The binder covered a patch of strands, loops and helix on the electron transfer subunit of bacterial dihydroorotate dehydrogenase B (NAD(+)). This surface combines small hydrophobic side chains, several glutamates and a glycine-containing loop with exposed backbone.

Target sequence: MPERPKLMHEATVARRLDFGQGYFELVLDCPELAQAMQAGQFINLRVRNELYPLLRRPFSSFDWLADSRGKARGISLLAHVVGQGTRLMSRLEAGQKVSINGPLGKAFEPPQDPAARVIMVGGGIGLAPFMHLVRQWGRLGHKHELVLLAGARSQRDFVFMKRFAETGVETLLATEDGSVGVKGKVTLLLEAELQALKGRPAMVLTCGPWRMMEAVSSMCAAQAVPCFASLERVMGCGFGVCNGCVAKVKTDEVPGYRYAKTCVEGTVMEGASLIW

Starting minibinder, 94 residues: SLEKFKKLLRKLLKKYKDDPEIINKIFKQFTGKDTSSIEKISDSTLKKAEKRFKSYTKSDNENVIKVAIVNLIQVLMINYGLTAEEIKKLYDSV

In silico complex, binder last:
């Protein structure tokens, strides 16, 4: 892994794919970024409108593109149209240029124990980095048993999950309205998985709404299972020169915590080290 | 296989032999539902799912059992084409 990759790129939109329900994928040609990018890291996308200032949005990588030789060619981003920034992004067309800062933050790391089960817990758009993880860890030959526990409000928020099915990763679903899967929060699925471990080593990876990740971290701590959360809070610069990405981490010093800049020290951080 | 998933589900449904209201509520979630948008599990992944839900059948935790029941019903509907009514017959026979 390069220690200091190039952080500013111009990428070309290769295509945009609509999943429906306001969800879309933006596929970006950017070989140098794709070579450096690891699952759990993020980028800051600059979307220009000639009538308005550049809008800056953080995204996890969703999918990974290879060329005909299997070399990194690009990454994709998964987005949901929810405001002006994602609306502008949804209108990009093939051939257009965008500016990207990245890769930013720390990646998910596999457990050292090859027998450990890896349980991924994702909520909504927070499912995106797990697509890249499944692709990347498969390509790197990691043999850990993977399971994806996916939560959303409704099945309409799962229109992109076909992409995960293509990988063969075992996936369990929870929807708050019960439209598909178990009715309720994704933590019901995690409870079942944790109880089924029966002493088997495991690691939990989580990404999604703050309160979901807090609940996941608490459940894991209660059973002494390592938990790593991908924190994708409000981002400013992405380089550690502002305070837009801070999280509280526990310390032994007064007042018992410090602020960590997640764009540098995370975004992937151990859940037990955080004050939620 | 189809028969292995039916066997697992029937084992769990027997735990509610004397409480049909719970089973009726679970099956109500599936009655009339359009499952065409839900992705089938690949054959290679079905074997992993079988092992997972078999391990869930060993739990006495009510939430774990319900998670297993819901997922087994979905496998039968989505991967094997059974209707919720056909699947509920497994309960009627316990």
């Amino acid at each position: 892994m390069p220690e200091r990759p190039k952080l500013m790129h111009e990428a070309t939109v290769a295509r945009r794919l609509d999943f429906g329900q306001g969800y879309f994928e933006l596929v970006l040609d950017c070989p140098e970024l794709a070579q450096a990018m690891q699952a759990g890291q993020f980028i800051n996308l600059r979307v220009r409108n000639e009538l308005y200032p550049l809008l800056r949005r953080p995204f996890s990588s969703f999918d990974w593109l290879a060329d005909s030789r299997g070399k990194a060619r690009g990454i994709s981003l998964l987005a949901h149209v929810v405001g002006q920034g994602t609306r502008l992004m949804s209108r990009l067309e093939a051939g257009q240029k965008v500016s990207i800062n990245g890769p930013l933050g720390k990646a998910f790391e596999p457990p050292q124990d090859p027998a450990a089960r890896v349980i991924m817990v994702g909520g909504g758009i927070g499912l995106a980095p797990f697509m890249h993880l499944v692709r990347q860890w498969g390509r790197l030959g990691h043999k850990h048993e993977l399971v994806l526990l996916a939560g959303a409000r409704s099945q309409r928020d799962f229109v992109f999950m076909k992409r995960f099915a293509e990988t063969g990763v075992e996936t369990l679903l929870a929807t708050e309205d019960g439209s598909v899967g178990v009715k309720g929060k994704v933590t019901l699925l995690l409870e079942a998985e944790l109880q089924a471990l029966k002493g088997r080593p495991a690691m939990v990876l989580t990404c999604g709404p703050w309160r979901m990740m807090e609940a996941v971290s608490s459940m894991c701590a209660a059973q002494a299972v390592p938990c790593f959360a991908s924190l994708e809070r409000v981002m400013g610069c992405g380089f550690g020169v502002c305070n837009g990405c801070v999280a509280k981490v526990k310390t032994d010093e007064v007042p018992g915590y410090r602020y960590a800049k997640t764009c540098v020290e995370g975004t992937v951080m151990e859940g037990a080290s955080l004050i939620w | 296989s189809l028969e292995k998933f039916k066997k697992l589900l029937r084992k769990l449904l027997k735990k509610y032999k004397d409480d049909p209201e719970i089973i009726n509520k679970i099956f109500k979630q599936f009655t009339g539902k359009d499952t065409s948008s839900i992705e089938k599990i690949s054959d290679s992944t079905l074997k992993k799912a079988e092992k997972r839900f078999k391990s869930y059948t060993k739990s006495d935790n009510e939430n774990v059992i319900k998670v297993a029941i819901v997922n087994l019903i979905q496998v039968l509907m989505i991967n094997y084409g059974l209707t919720a009514e056909e699947i509920k017959k497994l309960y009627d026979s316990v």

All structures and binding outcomes described here were computed, and none was measured. Every residue numbered above 94 belongs to the target, and all others named belong to the binder.

## Variant 1

N63E/N71L left computed binding essentially unchanged. The binder's Asn63 had rested against target Glu191, whereas Glu63 only grazed Leu188. Leu71 settled against Val182, which Asn71 had merely brushed. Val64 gained Glu191, and Val67 exchanged Ala192 for Leu188. These gains and losses may have cancelled, and the starting design was retained.

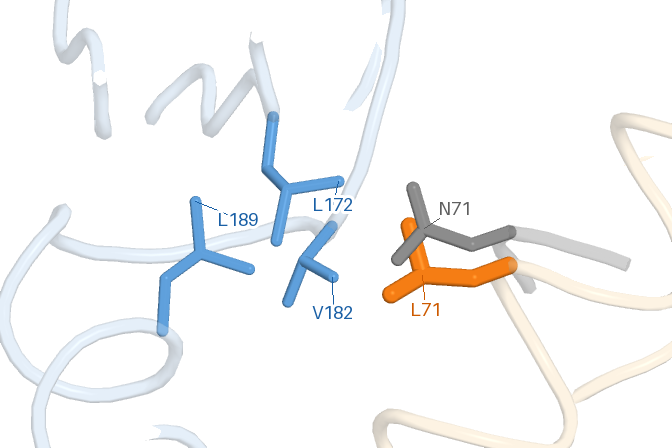
N71L, with the old side chain in gray, the new one in orange, and target Leu172, Val182 and Leu189 in blue. The close-ups each come from a single predicted structure, whose polar contacts are dashed; the text follows the consensus of the predictions, so the two can differ.

## Variant 2

R52Q/N71H was predicted to bind far worse than the starting design. Arg52 had formed salt bridges with target Glu145, Glu170 and Glu193, which neutral glutamine cannot do. The variant could not be placed reliably, so lost charge pairing is only an inference, and His71 may have contributed.

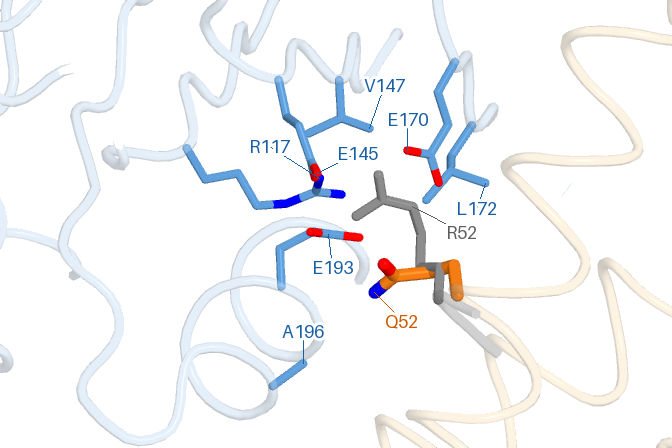
R52Q near target Arg117, Glu145, Glu170 and Glu193.

## Variant 3

With E39Y/K48H, computed binding went down. Tyr39 kept the glutamate's contacts with target Lys162 and Ala165 and added Met161. His48 lay against Glu145, whereas Lys48 had skimmed Glu170. Elsewhere, Ser59 gained a hydrogen bond to Gln195, while Lys33 lost its bond to the Gly178 backbone. These mixed changes did not clearly explain the decline.

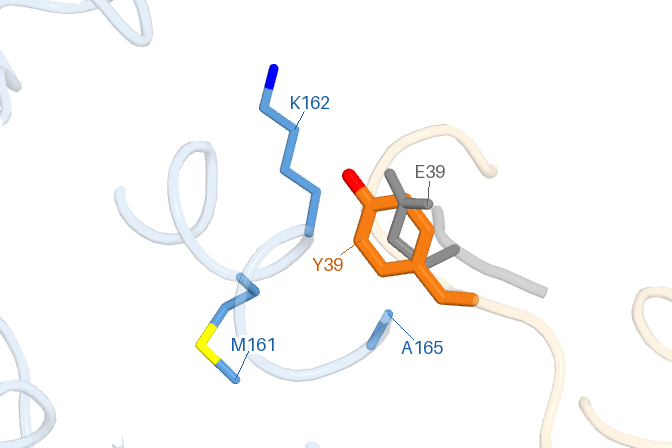
E39Y beside target Met161, Lys162 and Ala165.

## Variant 4

D34T/V67S was computed to be highly unfavorable and gave no dependable bound structure. Asp34 had made no persistent target contact, but Val67 had nestled against Val182 and Ala192. A small polar serine probably covers these nonpolar residues poorly, although its effect was not isolated.

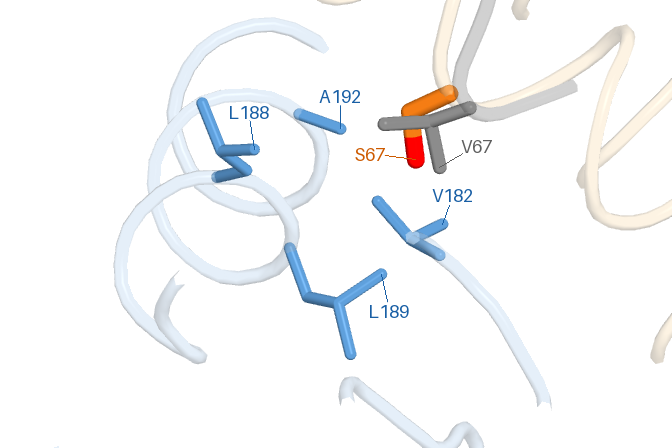
V67S among target Val182, Leu188, Leu189 and Ala192.

## Variant 5

Y56E/N71D was predicted to destabilize the complex severely, leaving the binder's placement uncertain. Tyr56 had covered target Ala192 and Ala196 and hydrogen-bonded to Glu193. Removing the ring while adding two carboxylates near an acidic surface plausibly combined lost packing with repulsion.

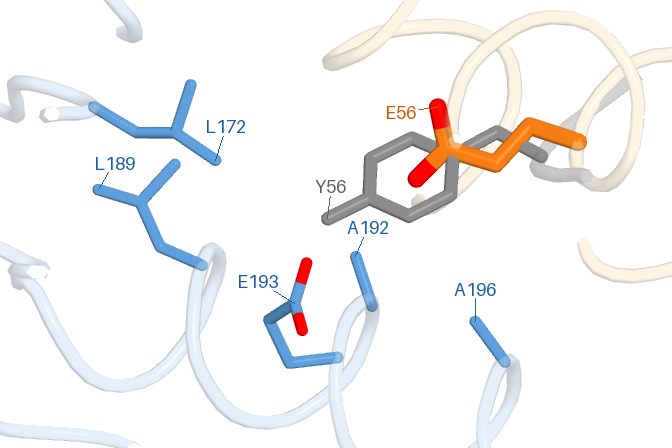
Y56E laid onto the earlier design's pose, near target Ala192, Glu193 and Ala196.

## Variant 6

R52Y/L82M was far inferior to the starting design by the score, and its contacts could not be assigned. Leu82 had no lasting target partner, while tyrosine could not supply the charge that Arg52 offered the glutamates. As in variant 2, broken salt bridges were a likely cause.

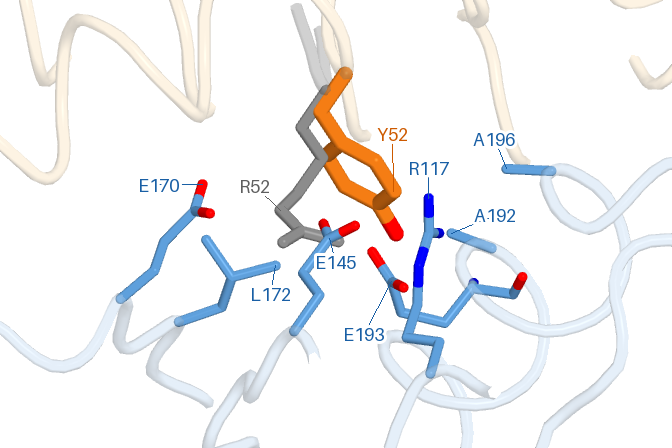
R52Y superimposed on the earlier pose, with target Glu145, Glu170 and Glu193.

## Variant 7

Computed binding dropped sharply with Y56L/S59A, and no reliable arrangement emerged. Ser59 had not consistently engaged the target. Leucine preserves the hydrophobicity of Tyr56 but lacks its flat ring and hydroxyl, suggesting that nonpolar character alone may not suffice beside Glu193.

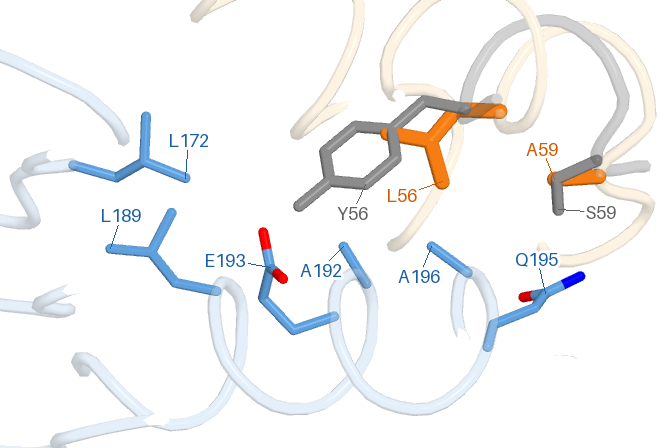
Y56L/S59A facing target Ala192, Glu193, Gln195 and Ala196.

## Variant 8

K58Q/Q74A was predicted to bind much worse, with no well-defined position on the target. Lys58 had lacked a regular contact, whereas Gln74 had touched Gly181 and hydrogen-bonded to its backbone. Alanine's methyl group cannot make that bond, which may account for the loss.

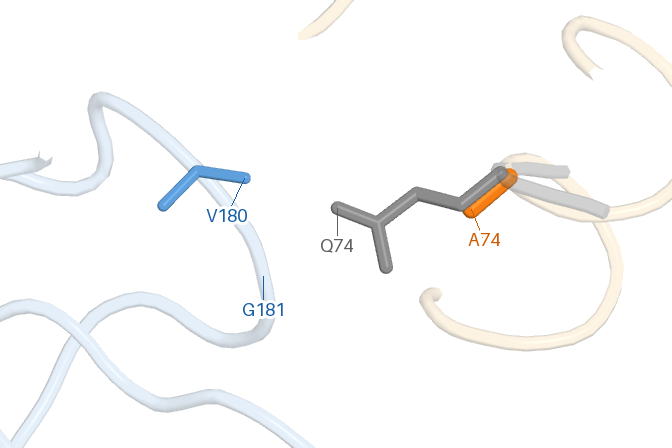
Q74A next to target Val180 and Gly181.

## Variant 9

The pair Y56M/Q74L was computed to be strongly unfavorable. Both mutations put nonpolar side chains where hydrogen bonds had been, from Tyr56 to target Glu193 and from Gln74 to the Gly181 backbone. The new geometry was unresolved, and either loss could have been responsible.

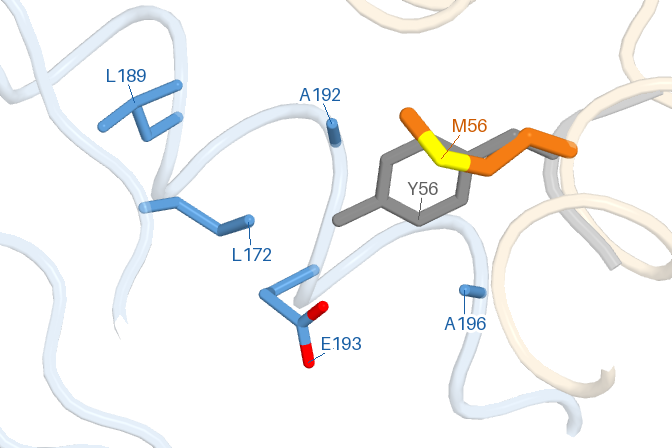
Y56M overlaid on the earlier pose, beside target Ala192, Glu193 and Ala196.

## Variant 10

Q29R/N63G sent computed binding far down and yielded no trustworthy complex. Gln29 had hydrogen-bonded to the backbone of target Gly178 and Gly181, an arrangement that the longer arginine might not fit. Glycine removed the side chain that had met Glu191 and may also have loosened the binder's fourth helix.

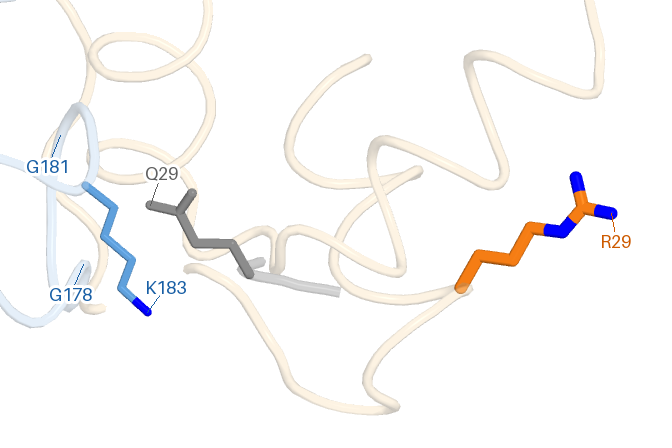
Q29R placed on the earlier pose, near target Gly178, Gly181 and Lys183.

## Variant 11

N63T/V64A was predicted to bind better than the starting design and became the best design so far. Thr63 kept the asparagine's contact with target Glu191, added a hydrogen bond to it and reached Leu188. Threonine's hydroxyl and methyl groups suit such neighboring polar and nonpolar partners. Ala64 retained Ala192 but gave up the valine's contact with Gln195.

Elsewhere, Tyr56 gained packing against Leu172 and Glu193, as did Gln29 against Gly178, while Arg52 lost its packing against Glu193. The smaller alanine may have let the binder settle differently, but neither mutation was tested alone. Both were carried forward.

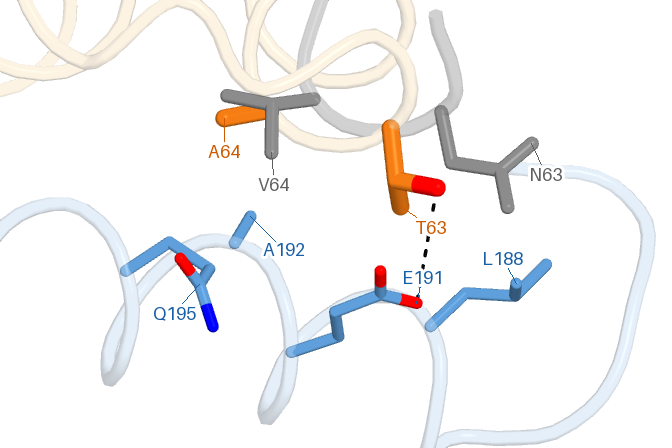
N63T/V64A against target Leu188, Glu191, Ala192 and Gln195.

## Variant 12

Added to variant 11, S55F/N71W was predicted to destabilize the complex greatly. Ser55 had only light contact with target Ala196, as had Asn71 with Leu172 and Val182. Large aromatic groups may have crowded these sites, though no credible bound model was available to show it.

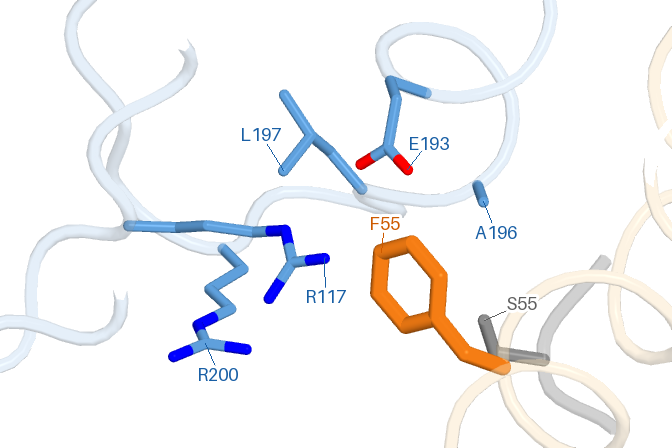
S55F near target Arg117, Glu193, Ala196 and Leu197.

## Variant 13

By the score, S55F/Y56F was far inferior to variant 11, and its docking was uncertain. Phe56 kept a ring but lacked the hydroxyl for bonding to target Glu193. Because S55F also appeared in variant 12, the decline could not be assigned to that hydroxyl alone.

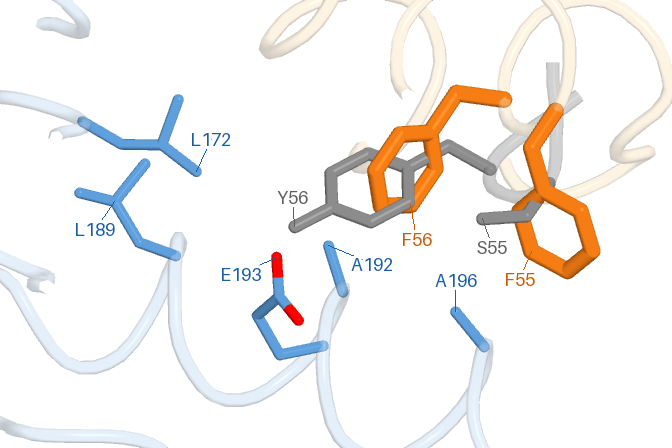
S55F/Y56F with target Leu172, Ala192, Glu193 and Ala196.

## Variant 14

With A49H/A84I, computed binding went up relative to variant 11. Ala49 had engaged target Glu170 through a backbone hydrogen bond. His49 preserved it and added side-chain packing and hydrogen bonding to the same glutamate, a natural partner for an imidazole donor. Lys48 gained a bond to the Gly168 backbone, while the packing of Gln29 against Gly178 and of Tyr56 against Leu172 disappeared.

Neither alanine nor isoleucine at position 84 made sustained target contact, so His49 was the likelier, though unproven, contributor. Both mutations were kept in the best design so far.

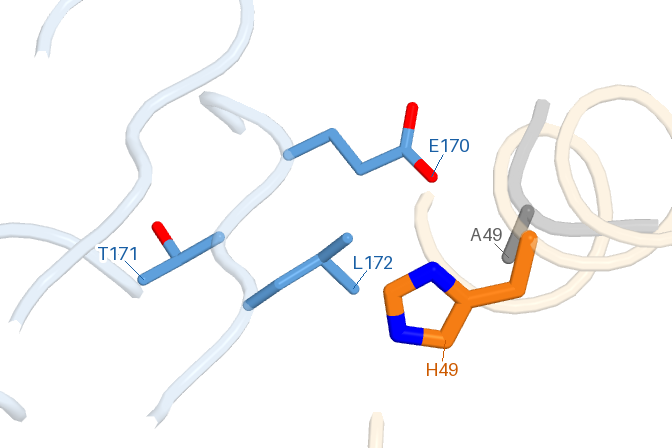
A49H alongside target Glu170, Thr171 and Leu172.

## Variant 15

Y56E/N61F was predicted to bind far worse than variant 14 and found no settled orientation. Glu56 again replaced the ring with a negative charge where target Glu193 had been a partner. Asn61 had touched Gln195 and hydrogen-bonded to Glu191, a bond that a phenylalanine side chain cannot form. Both mutations may have been costly.

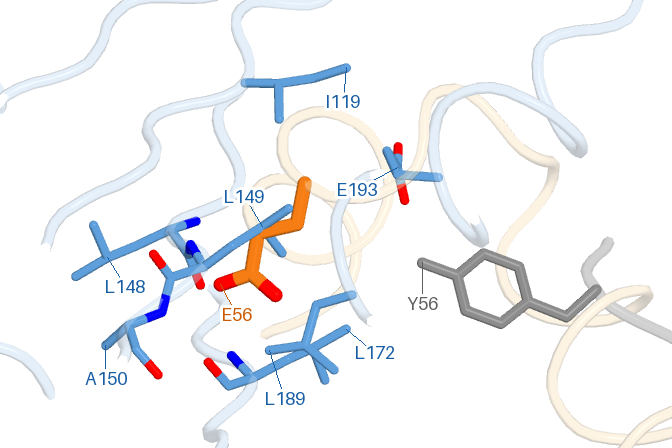
Y56E mapped onto the earlier pose, with target residues including Leu172, Leu189 and Glu193.

## Variant 16

N61Y/V67M was computed to be very unfavorable, and its interface remained undefined. Val67 had fitted against target Val182, Leu189 and Ala192. Together with the serine in variant 4, methionine hinted that this site prefers a compact hydrophobe, but replacing Asn61 also endangered its bond to Glu191.

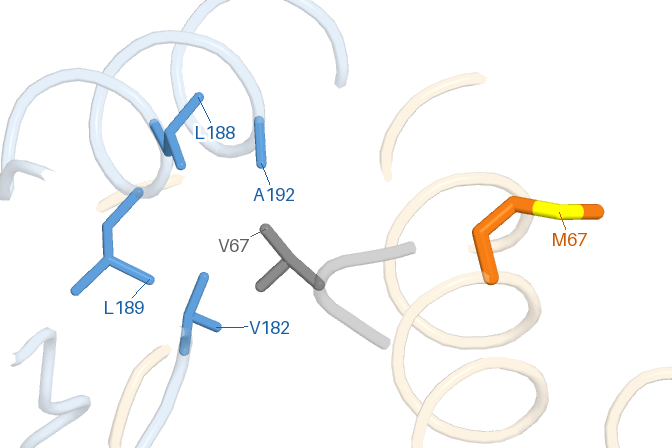
V67M set onto the earlier pose, among target Val182, Leu188, Leu189 and Ala192.

## Variant 17

F53W/A64Y lowered computed binding steeply relative to variant 14. Phe53 had leaned on target Leu172 and Ala64 on Ala192, and the replacements could not be positioned with confidence. Their added bulk may have held the binder's helices away from the surface.

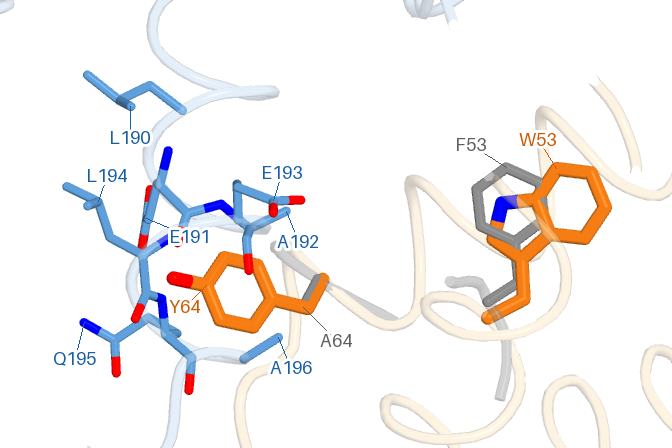
F53W/A64Y laid onto the earlier pose, with target Glu191, Ala192, Glu193 and Gln195.

## Final design and target preferences

Variant 14 was the best overall. It carried A49H/N63T/V64A/A84I and was predicted to bind far better than the starting design.

Final sequence: SLEKFKKLLRKLLKKYKDDPEIINKIFKQFTGKDTSSIEKISDSTLKKHEKRFKSYTKSDNETAIKVAIVNLIQVLMINYGLTIEEIKKLYDSV

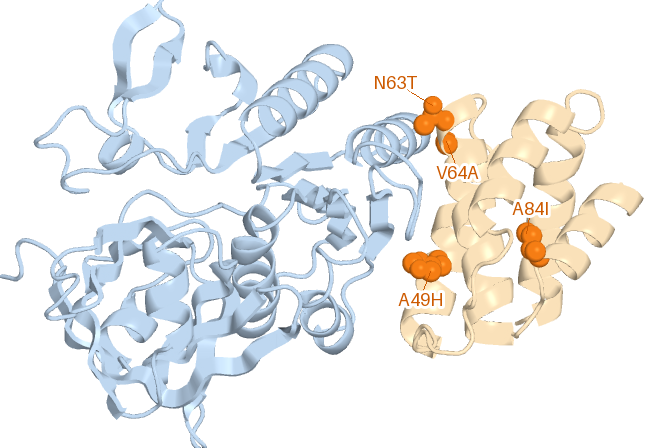
The final complex, with the target in pale blue, the binder in pale orange and side chains that differ from the start as orange spheres.

Because mutations came in pairs, preferences at single positions remain inferences. The predictions favored meeting the target's glutamates with positive charge or hydrogen-bond donors: Arg52 among Glu145, Glu170 and Glu193, His49 at Glu170, and Asn61 and Thr63 at Glu191. At position 56 they favored tyrosine, which covered Ala192 and Ala196 while bonding to Glu193. The long polar side chains of Gln29, Lys33 and Gln74 held the backbone of the target loop from Gly178 to Gly181.

On the nonpolar patch, the predictions favored Phe53 against Leu172 and compact side chains nearby, with Ala64 on Ala192 and Val67 and Val70 on Val182. They disfavored variants that removed the charge at position 52, replaced Tyr56, gave up the glutamines at 29 or 74, made position 67 polar or longer, or introduced large aromatic groups at 55, 61, 64 or 71.